Biochemist: The target is a bacterial HTH cro/C1-type domain-containing protein: MLFRRIRDLREDKDLNQSAIAGYLGIDQSTYSGYELGKVNVPIEALMKLADFHAVSLDYLTGRTNVKQAYPKE

The starting nanobody, numbered sequentially, is: QLQLVESGGGLVQAGGSLRLSCTASGSTYNGGWFRQGPGKEREFVAYILGSSGRTYYADSVKGRFTISRDNAKNTLYLQMNSLKSEDTAVYYCAAKDGGYPYQRFVWGKGTRVTVSS

Computed backbone of the complex, before any changes:
């Protein structure tokens, strides 16, 4: 499944793929597969990306256009 | 509008320590440190989340570097211990604007760290 916002949020920050792959603790080639929709994105990686970009999981996965993360607690 | 200024870089011997500072012109949310060594791509070093204060580190620096922040001073810190020649790089801080409706990600201009053997 392709999650277009994963790439869009990275490019908006002028981050290269290897930098965000380092944050996730994975190879750059695996991360590239996430952005291209060639590899299923684990839920843990989606949660870390949502945390990094400070967006909701719903925004990251395209279920809403509201960027703001839900309050925690 | 948000501006970030790094400081604390310099020349240090291997095994030594440095503390980098990144002072923001306003409040920030998520923020972190990245570095670019000679002939290399910019790489992740450390990140701290605005919501929880949770920290993340690249494997190459885990146990040696510590990210922290002082929200009253709008400052991120990177404490670098047990420095190695491989840590030689320009270190950049980056942060999200702390304003709720405005979430632009901003980069500093960098501070150079050189670790001599």
């Amino acid at each position: 499944m392709l999650f277009r916002r994963i790439r869009d949020l990275r490019e908006d920050k002028d981050l290269n793929q290897s930098a965000i792959a380092g944050y996730l603790g994975i190879d750059q080639s695996t991360y590239s597969g996430y952005e291209l929709g060639k590899v299923n994105v684990p839920i843990e990686a989606l949660m870390k990306l949502a945390d990094f970009h400070a967006v909701s999981l719903d925004y990251l996965t395209g279920r809403t256009n509201v960027k703001q993360a839900y309050p925690k607690e | 509008q948000l501006q970030l200024v790094e400081s604390g870089g310099g020349l240090v011997q291997a095994g030594g320590s440095l503390r980098l500072s990144c002072t923001a012109s306003g409040s920030t949310y998520n923020g972190g440190w990245f570095r670019q060594g000679p002939g290399k791509e910019r790489e992740f070093v450390a990140y701290i989340l605005g919501s929880s204060g949770r920290t993340y580190y690249a494997d190459s620096v885990k146990g040696r570097f510590t990210i922290s922040r002082d929200n009253a001073k709008n400052t991120l810190y990177l404490q670098m211990n047990s420095l190695k020649s491989e840590d030689t790089a320009v270190y950049y801080c980056a942060a999200k604007d702390g304003g709720y409706p405005y979430q632009r990600f901003v980069w500093g201009k960098g501070t150079r760290v050189t670790v001599s053997s």

Structural biologist: All the structures and outcomes here come from computational predictions of the interface, not from measurements.

Biochemist: How does the first candidate, with binder substitutions G50A and Q103S, compare with the start?

Structural biologist: G50 has no stable target contact, and Q103 grazes the target's A54 and Q68. The candidate probably outperforms the start and becomes the running best. The binder shifts: S103 packs against target D12, and its backbone hydrogen-bonds to target K13. Binder F105 gains target L15 and F52, while binder F34 loses F52. A50 makes no lasting contact, so serine seems the likelier contributor, though neither substitution is isolated.

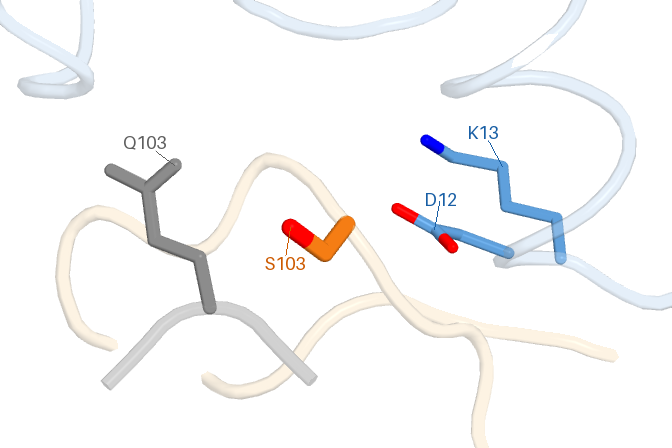
Q103S beside target D12 and K13, with the old binder overlaid on the new pose, the old side chain gray, the new one orange and target residues blue. The close-ups each come from a single predicted structure, whose polar contacts are dashed; the text goes by what most predictions agree on, which may be fewer bonds.

Biochemist: I only have budget for better binders. Does S103L qualify?

Structural biologist: It replaces the serine contacting target D12 and K13. It doesn't qualify; predicted binding falls sharply. No reliable pose emerges, perhaps because leucine fits poorly where the small, polar serine sits.

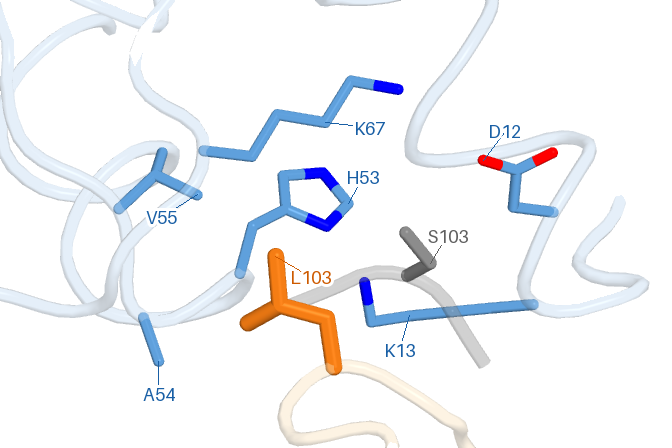
S103L overlaid on the earlier pose, near target D12, K13 and V55.

Biochemist: True or false: Y47N with F105K is predicted to bind less tightly than the running best.

Structural biologist: Y47 lies against target Y23 and F52 and hydrogen-bonds to F52's backbone, while F105 covers target K13, L15 and F52. True, it is predicted to bind far less tightly. The binder cannot be placed with confidence, plausibly because both rings are gone from a largely hydrophobic patch.

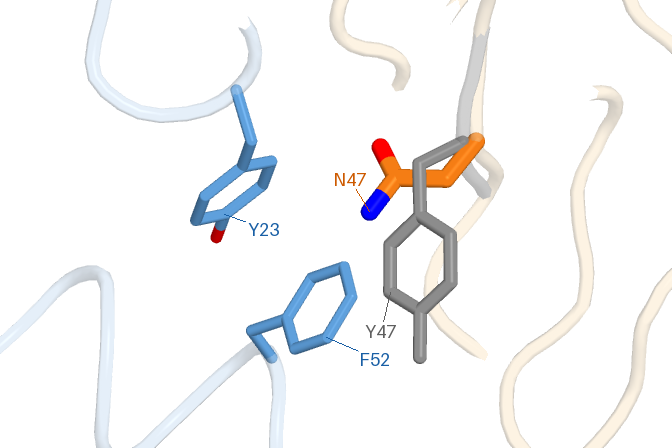
Y47N overlaid on the earlier pose, beside target Y23 and F52.

Biochemist: How about S103N, which keeps a polar residue where serine meets target D12 and K13?

Structural biologist: It probably underperforms the running best by a wide margin. N103 merely brushes target K67. Binder N30 loses its hydrogen bond to target F52's backbone, although binder F34 regains F52. Polarity alone apparently cannot replace serine's fit.

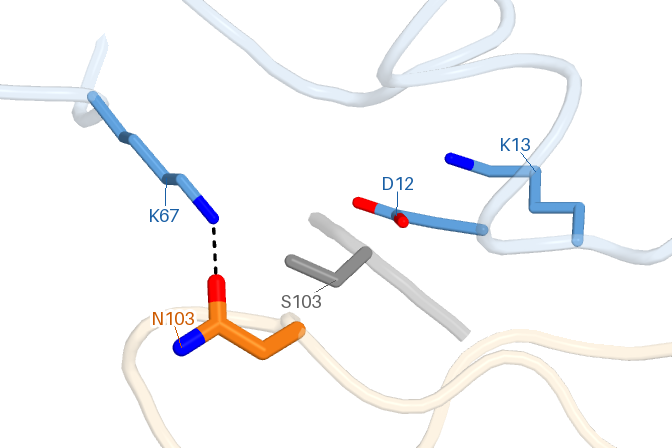
S103N with target D12, K13 and K67.

Biochemist: Does L49R with P101K earn a place in my budget?

Structural biologist: L49 rests against target D51, and P101 has no consistent partner. The pair doesn't qualify; expected binding drops steeply. Arginine beside an aspartate sounds attractive, but there is no dependable pose to support a salt bridge or show which substitution hurts.

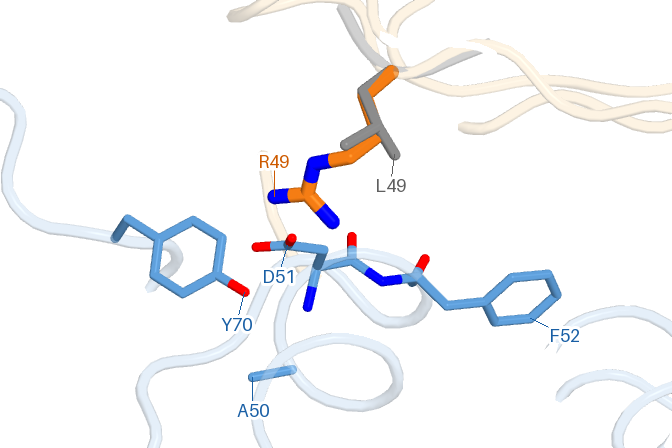
L49R overlaid on the earlier pose, near target D51 and F52.

Biochemist: True or false: P101M with R104G weakens predicted binding.

Structural biologist: P101 makes no regular contact, and R104 only skims target D12 and K13. True, modelled binding is much weaker, with no settled pose. Those sparse contacts don't explain it, though removing proline and adding glycine could loosen the binder loop carrying S103 and F105.

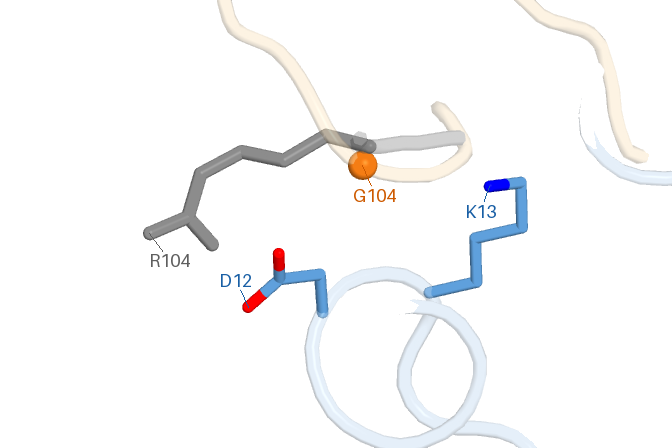
R104G overlaid on the earlier pose, beside target D12 and K13.

Biochemist: Evaluate N30W with Y102W against the running best.

Structural biologist: N30 hydrogen-bonds to the backbone of target D51 and F52, while Y102 has no steady partner. This candidate probably does far worse. Its placement is uncertain; tryptophan may be too bulky to replace asparagine's bonds, but Y102W could also contribute.

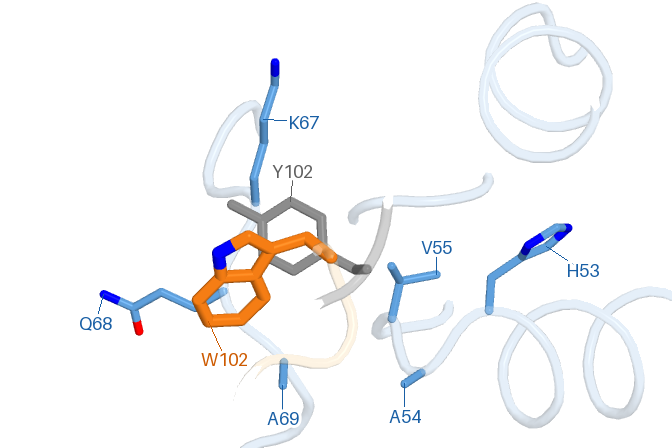
Y102W overlaid on the earlier pose, near target H53, A54 and Q68.

Biochemist: Is Y47S alone worth paying for?

Structural biologist: It removes the tyrosine that sits against target Y23 and F52 and bonds to F52's backbone. No, predicted binding goes down heavily, and no convincing pose remains. Serine keeps a hydroxyl, but presumably lacks the ring's reach and packing surface.

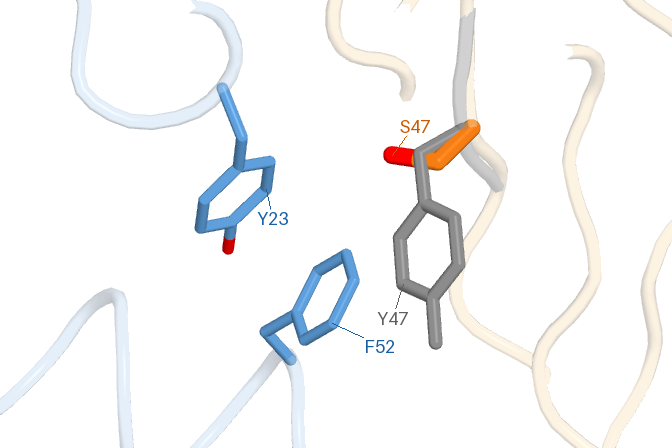
Y47S overlaid on the earlier pose, beside target Y23 and F52.

Biochemist: True or false: L49I with Y102D is expected to bind less tightly than the running best.

Structural biologist: L49 touches target D51, and Y102 has no persistent contact. False; the pair is predicted to bind more tightly and joins G50A and Q103S in the running best. I49 still packs against D51, and D102 finds no stable partner, so the contacts don't explain the gain or assign it to either substitution.

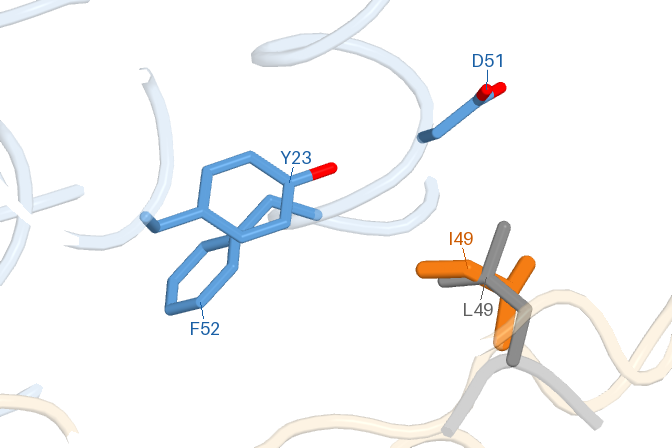
L49I with target Y23, D51 and F52.

Biochemist: How does Y29V with I49Y compare with that new running best?

Structural biologist: Y29 lightly touches target P71 and K72, and I49 sits against target D51. The candidate probably underperforms badly. V29 has no lasting contact, while Y49 keeps D51 and adds a hydrogen bond to target Y23. However, binder N30 loses its bond to target F52, and binder S103 and F105 lose their packing on target D12 and L15, respectively. The new bond may come at the expense of the wider fit.

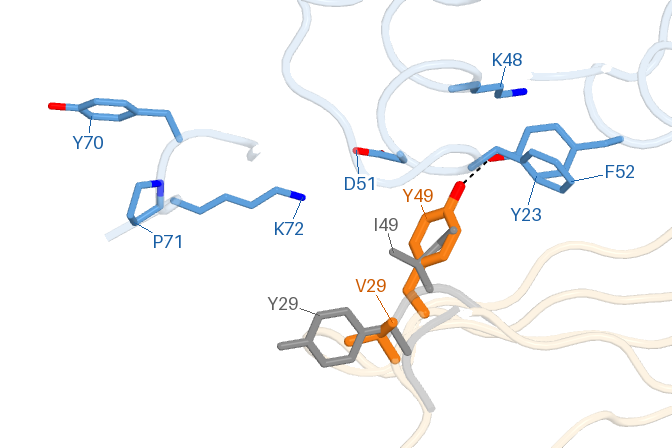
I49Y and Y29V with target Y23, D51, P71 and K72.

Biochemist: Does Y29V with S103Q qualify as an improvement?

Structural biologist: Y29 grazes target P71 and K72. In the current running best, S103 hydrogen-bonds to target D12 as well as packing there, and its backbone bonds to target K13. The pair doesn't qualify; predicted binding goes down. V29 brushes target A54, while Q103 packs against target L9 and adds a bond to K13, but leaves D12. Losing D12 may matter, though Y29V could share the blame.

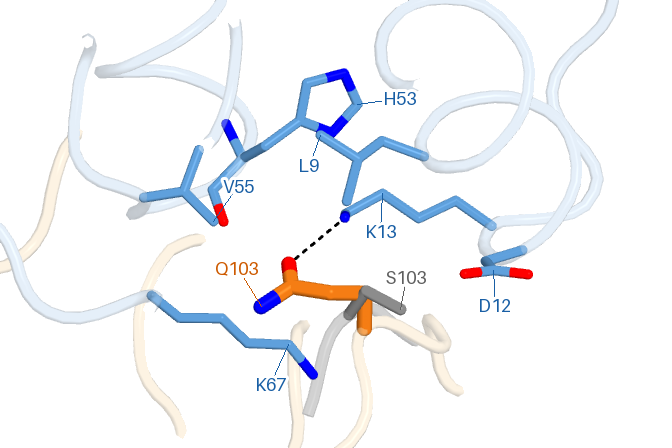
S103Q with target L9, D12 and K13.

Biochemist: True or false: G99I with S103L loosens modelled binding.

Structural biologist: G99 has no regular partner, and S103 holds target D12 and K13. True, computed binding is weaker. I99 makes no steady contact. L103 keeps the backbone bond to K13 and reaches target L9, V55 and K67, but that packing apparently fails to make up for leaving D12. The effect of G99I cannot be separated out.

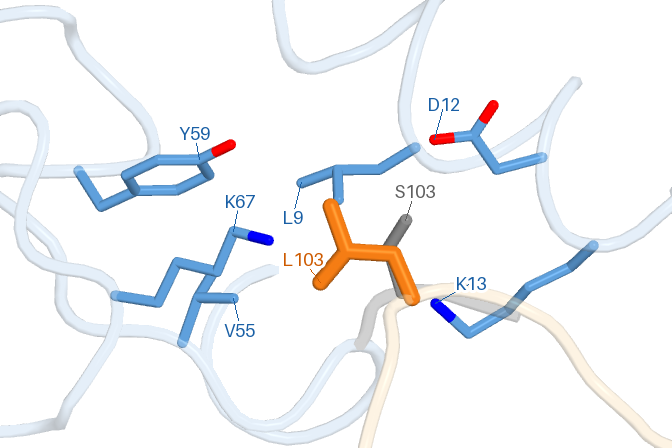
S103L with target L9, D12, K13, V55 and K67.

Biochemist: Assess I49Y with R104H.

Structural biologist: I49 leans on target D51, and R104 just reaches target D12 and K13. This probably falls far below the running best, and it yields no trustworthy pose. Both candidates containing Y49 fare poorly, suggesting that the ring is too large there, although each carries another substitution.

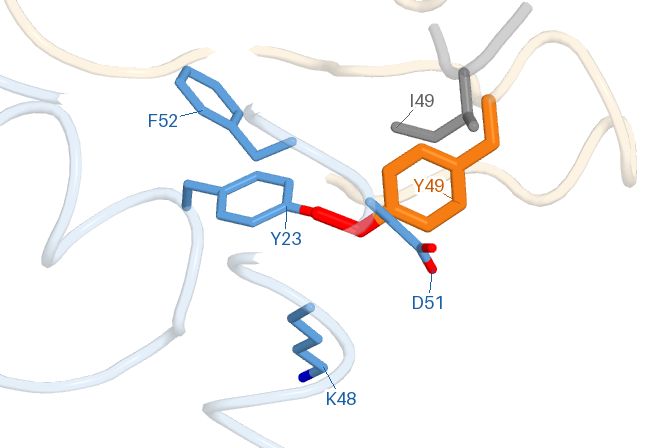
I49Y with target Y23, K48, D51 and F52.

Biochemist: Should I spend anything on R104K?

Structural biologist: The arginine only skims target D12 and K13. No, expected binding is about flat, so the running best keeps R104. Lysine grazes the same residues, as might be expected when one long, positive side chain replaces another at the interface's edge.

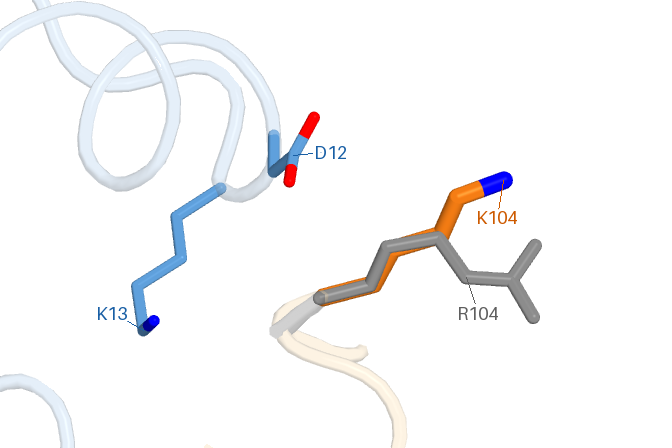
R104K beside target D12 and K13.

Biochemist: True or false: Y47D, replacing the ring against target Y23 and F52, is predicted to bind less tightly.

Structural biologist: True, and by a large predicted margin. The binder has no well-defined placement. Aspartate would put a short, charged group against aromatic side chains, and like serine and asparagine it probably cannot supply tyrosine's packing or reach F52's backbone.

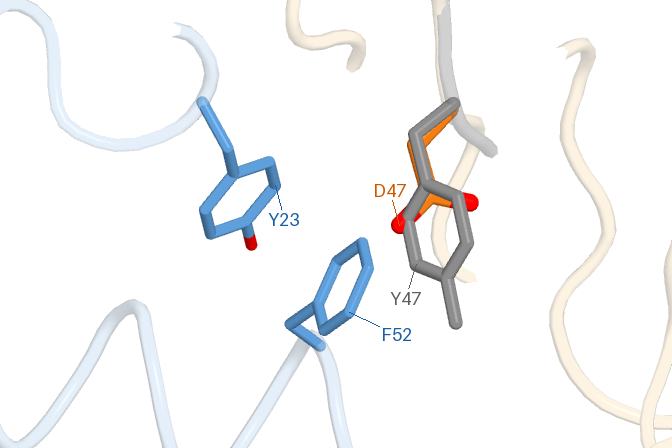
Y47D overlaid on the earlier pose, beside target Y23 and F52.

Biochemist: How does I49P with Y56I measure up?

Structural biologist: I49 contacts target D51, and Y56 lies against target Y23 and K48. The candidate probably underperforms the running best severely, and its pose is unresolved. Proline could distort the binder's strand, and isoleucine would give up aromatic packing, so either might be responsible.

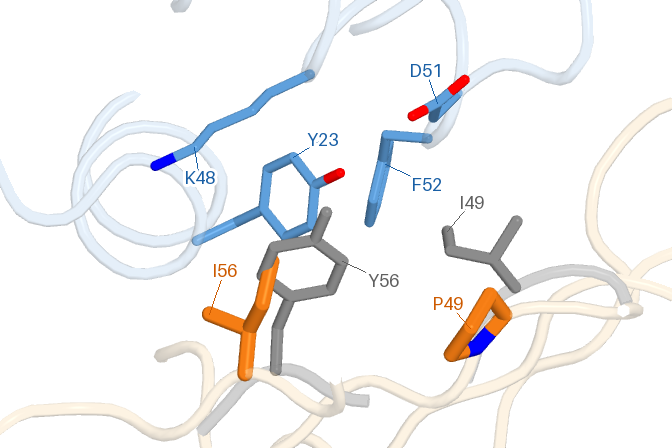
Y56I and I49P with target Y23, K48, D51 and F52.

Biochemist: Does K96I make the budget?

Structural biologist: K96 packs against target A54. This one qualifies; predicted binding goes up, and K96I enters the running best. I96 packs against target K13 instead. In the starting model, binder K96 lies close to that lysine, so the gain plausibly comes from removing a like charge and offering a nonpolar surface to K13's hydrocarbon stem.

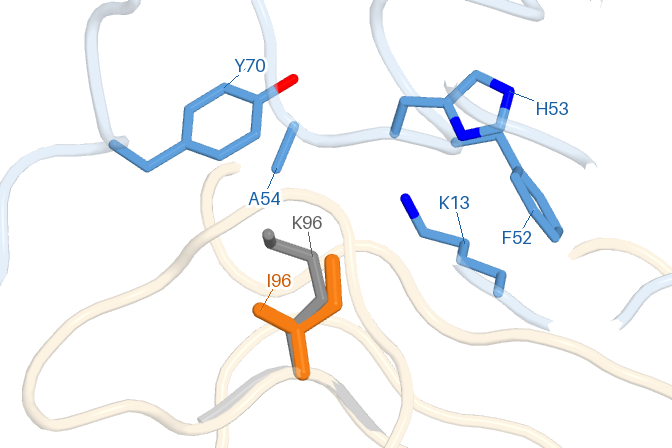
K96I with target K13, H53 and A54.

Biochemist: True or false: F105K alone is predicted to bind less tightly than this running best.

Structural biologist: F105 spans target K13, L15 and F52. True, it is expected to bind much less tightly. K105 keeps K13 and F52 but loses L15. Binder F34 trades L15 for F52, binder I96 leaves K13, and binder N30 loses its bond to F52. Binder Y100 gains target Q68, apparently too little to offset a charge on this hydrophobic patch.

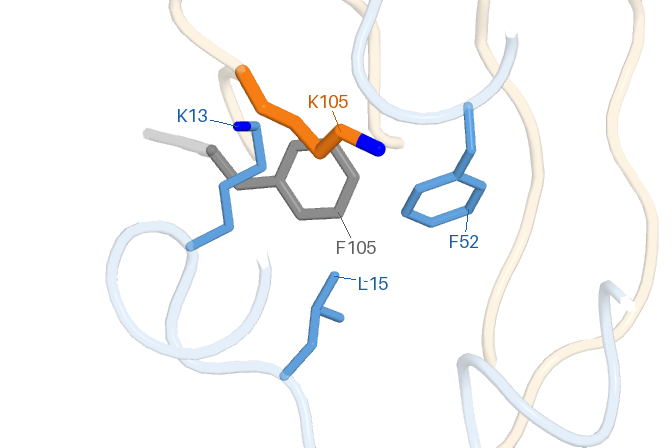
F105K with target K13, L15 and F52.

Biochemist: Evaluate F105R, replacing that same ring on target K13, L15 and F52.

Structural biologist: It probably does far worse than the running best. The pose moves, and R105 packs against target K13 and D14, bonds to K13's backbone and forms a salt bridge with D14, but abandons L15 and F52. Binder F34 and I96 gain target F52 and H53, respectively, while binder S103 loses target D12 and binder N30 loses its F52 bond. The salt bridge seems a poor exchange for the ring's packing.

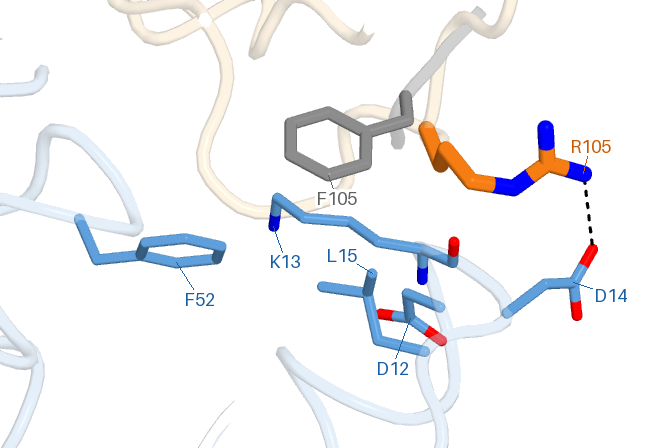
F105R with target K13, D14, L15 and F52.

Biochemist: Which design is best overall?

Structural biologist: The one carrying L49I, G50A, K96I, Y102D and Q103S. It has a confidently modelled interface and is predicted to be far better than the start: QLQLVESGGGLVQAGGSLRLSCTASGSTYNGGWFRQGPGKEREFVAYIIASSGRTYYADSVKGRFTISRDNAKNTLYLQMNSLKSEDTAVYYCAAIDGGYPDSRFVWGKGTRVTVSS

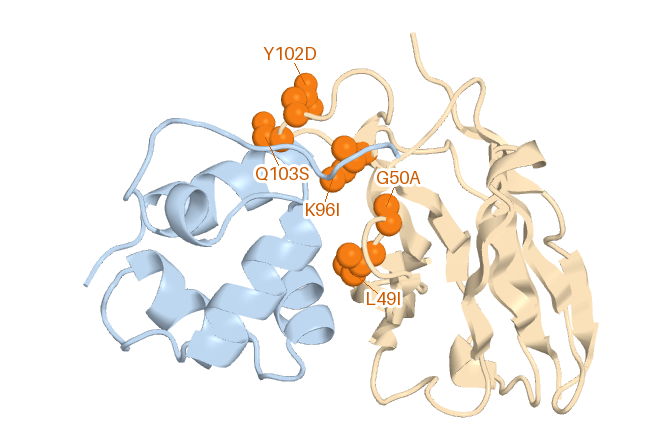
The final complex, with the target pale blue, the binder pale orange and side chains that differ from the start as orange spheres.

Biochemist: What does this target want from a binder?

Structural biologist: The predictions favor aromatic side chains over the target's L15, Y23 and F52. The clearest cases are binder Y47, which combines packing with a hydrogen bond to the target's backbone, and binder F105. Beside target D12 and K13, they favor a small serine at binder position 103 and nonpolar isoleucine over lysine at 96. They also support keeping binder N30, I49 and Y56, though that evidence comes only from paired substitutions.

Other binder contacts go untested: F34 and F44 pack around target A19, W107 holds target K13 and L15, and E41 and R42 hydrogen-bond to target N16.

The predictions argue against short polar residues at binder position 47, positive charge at 105, and larger side chains at 103. Above all, they favor preserving the existing packing and backbone hydrogen bonds over gaining a new polar contact at their expense.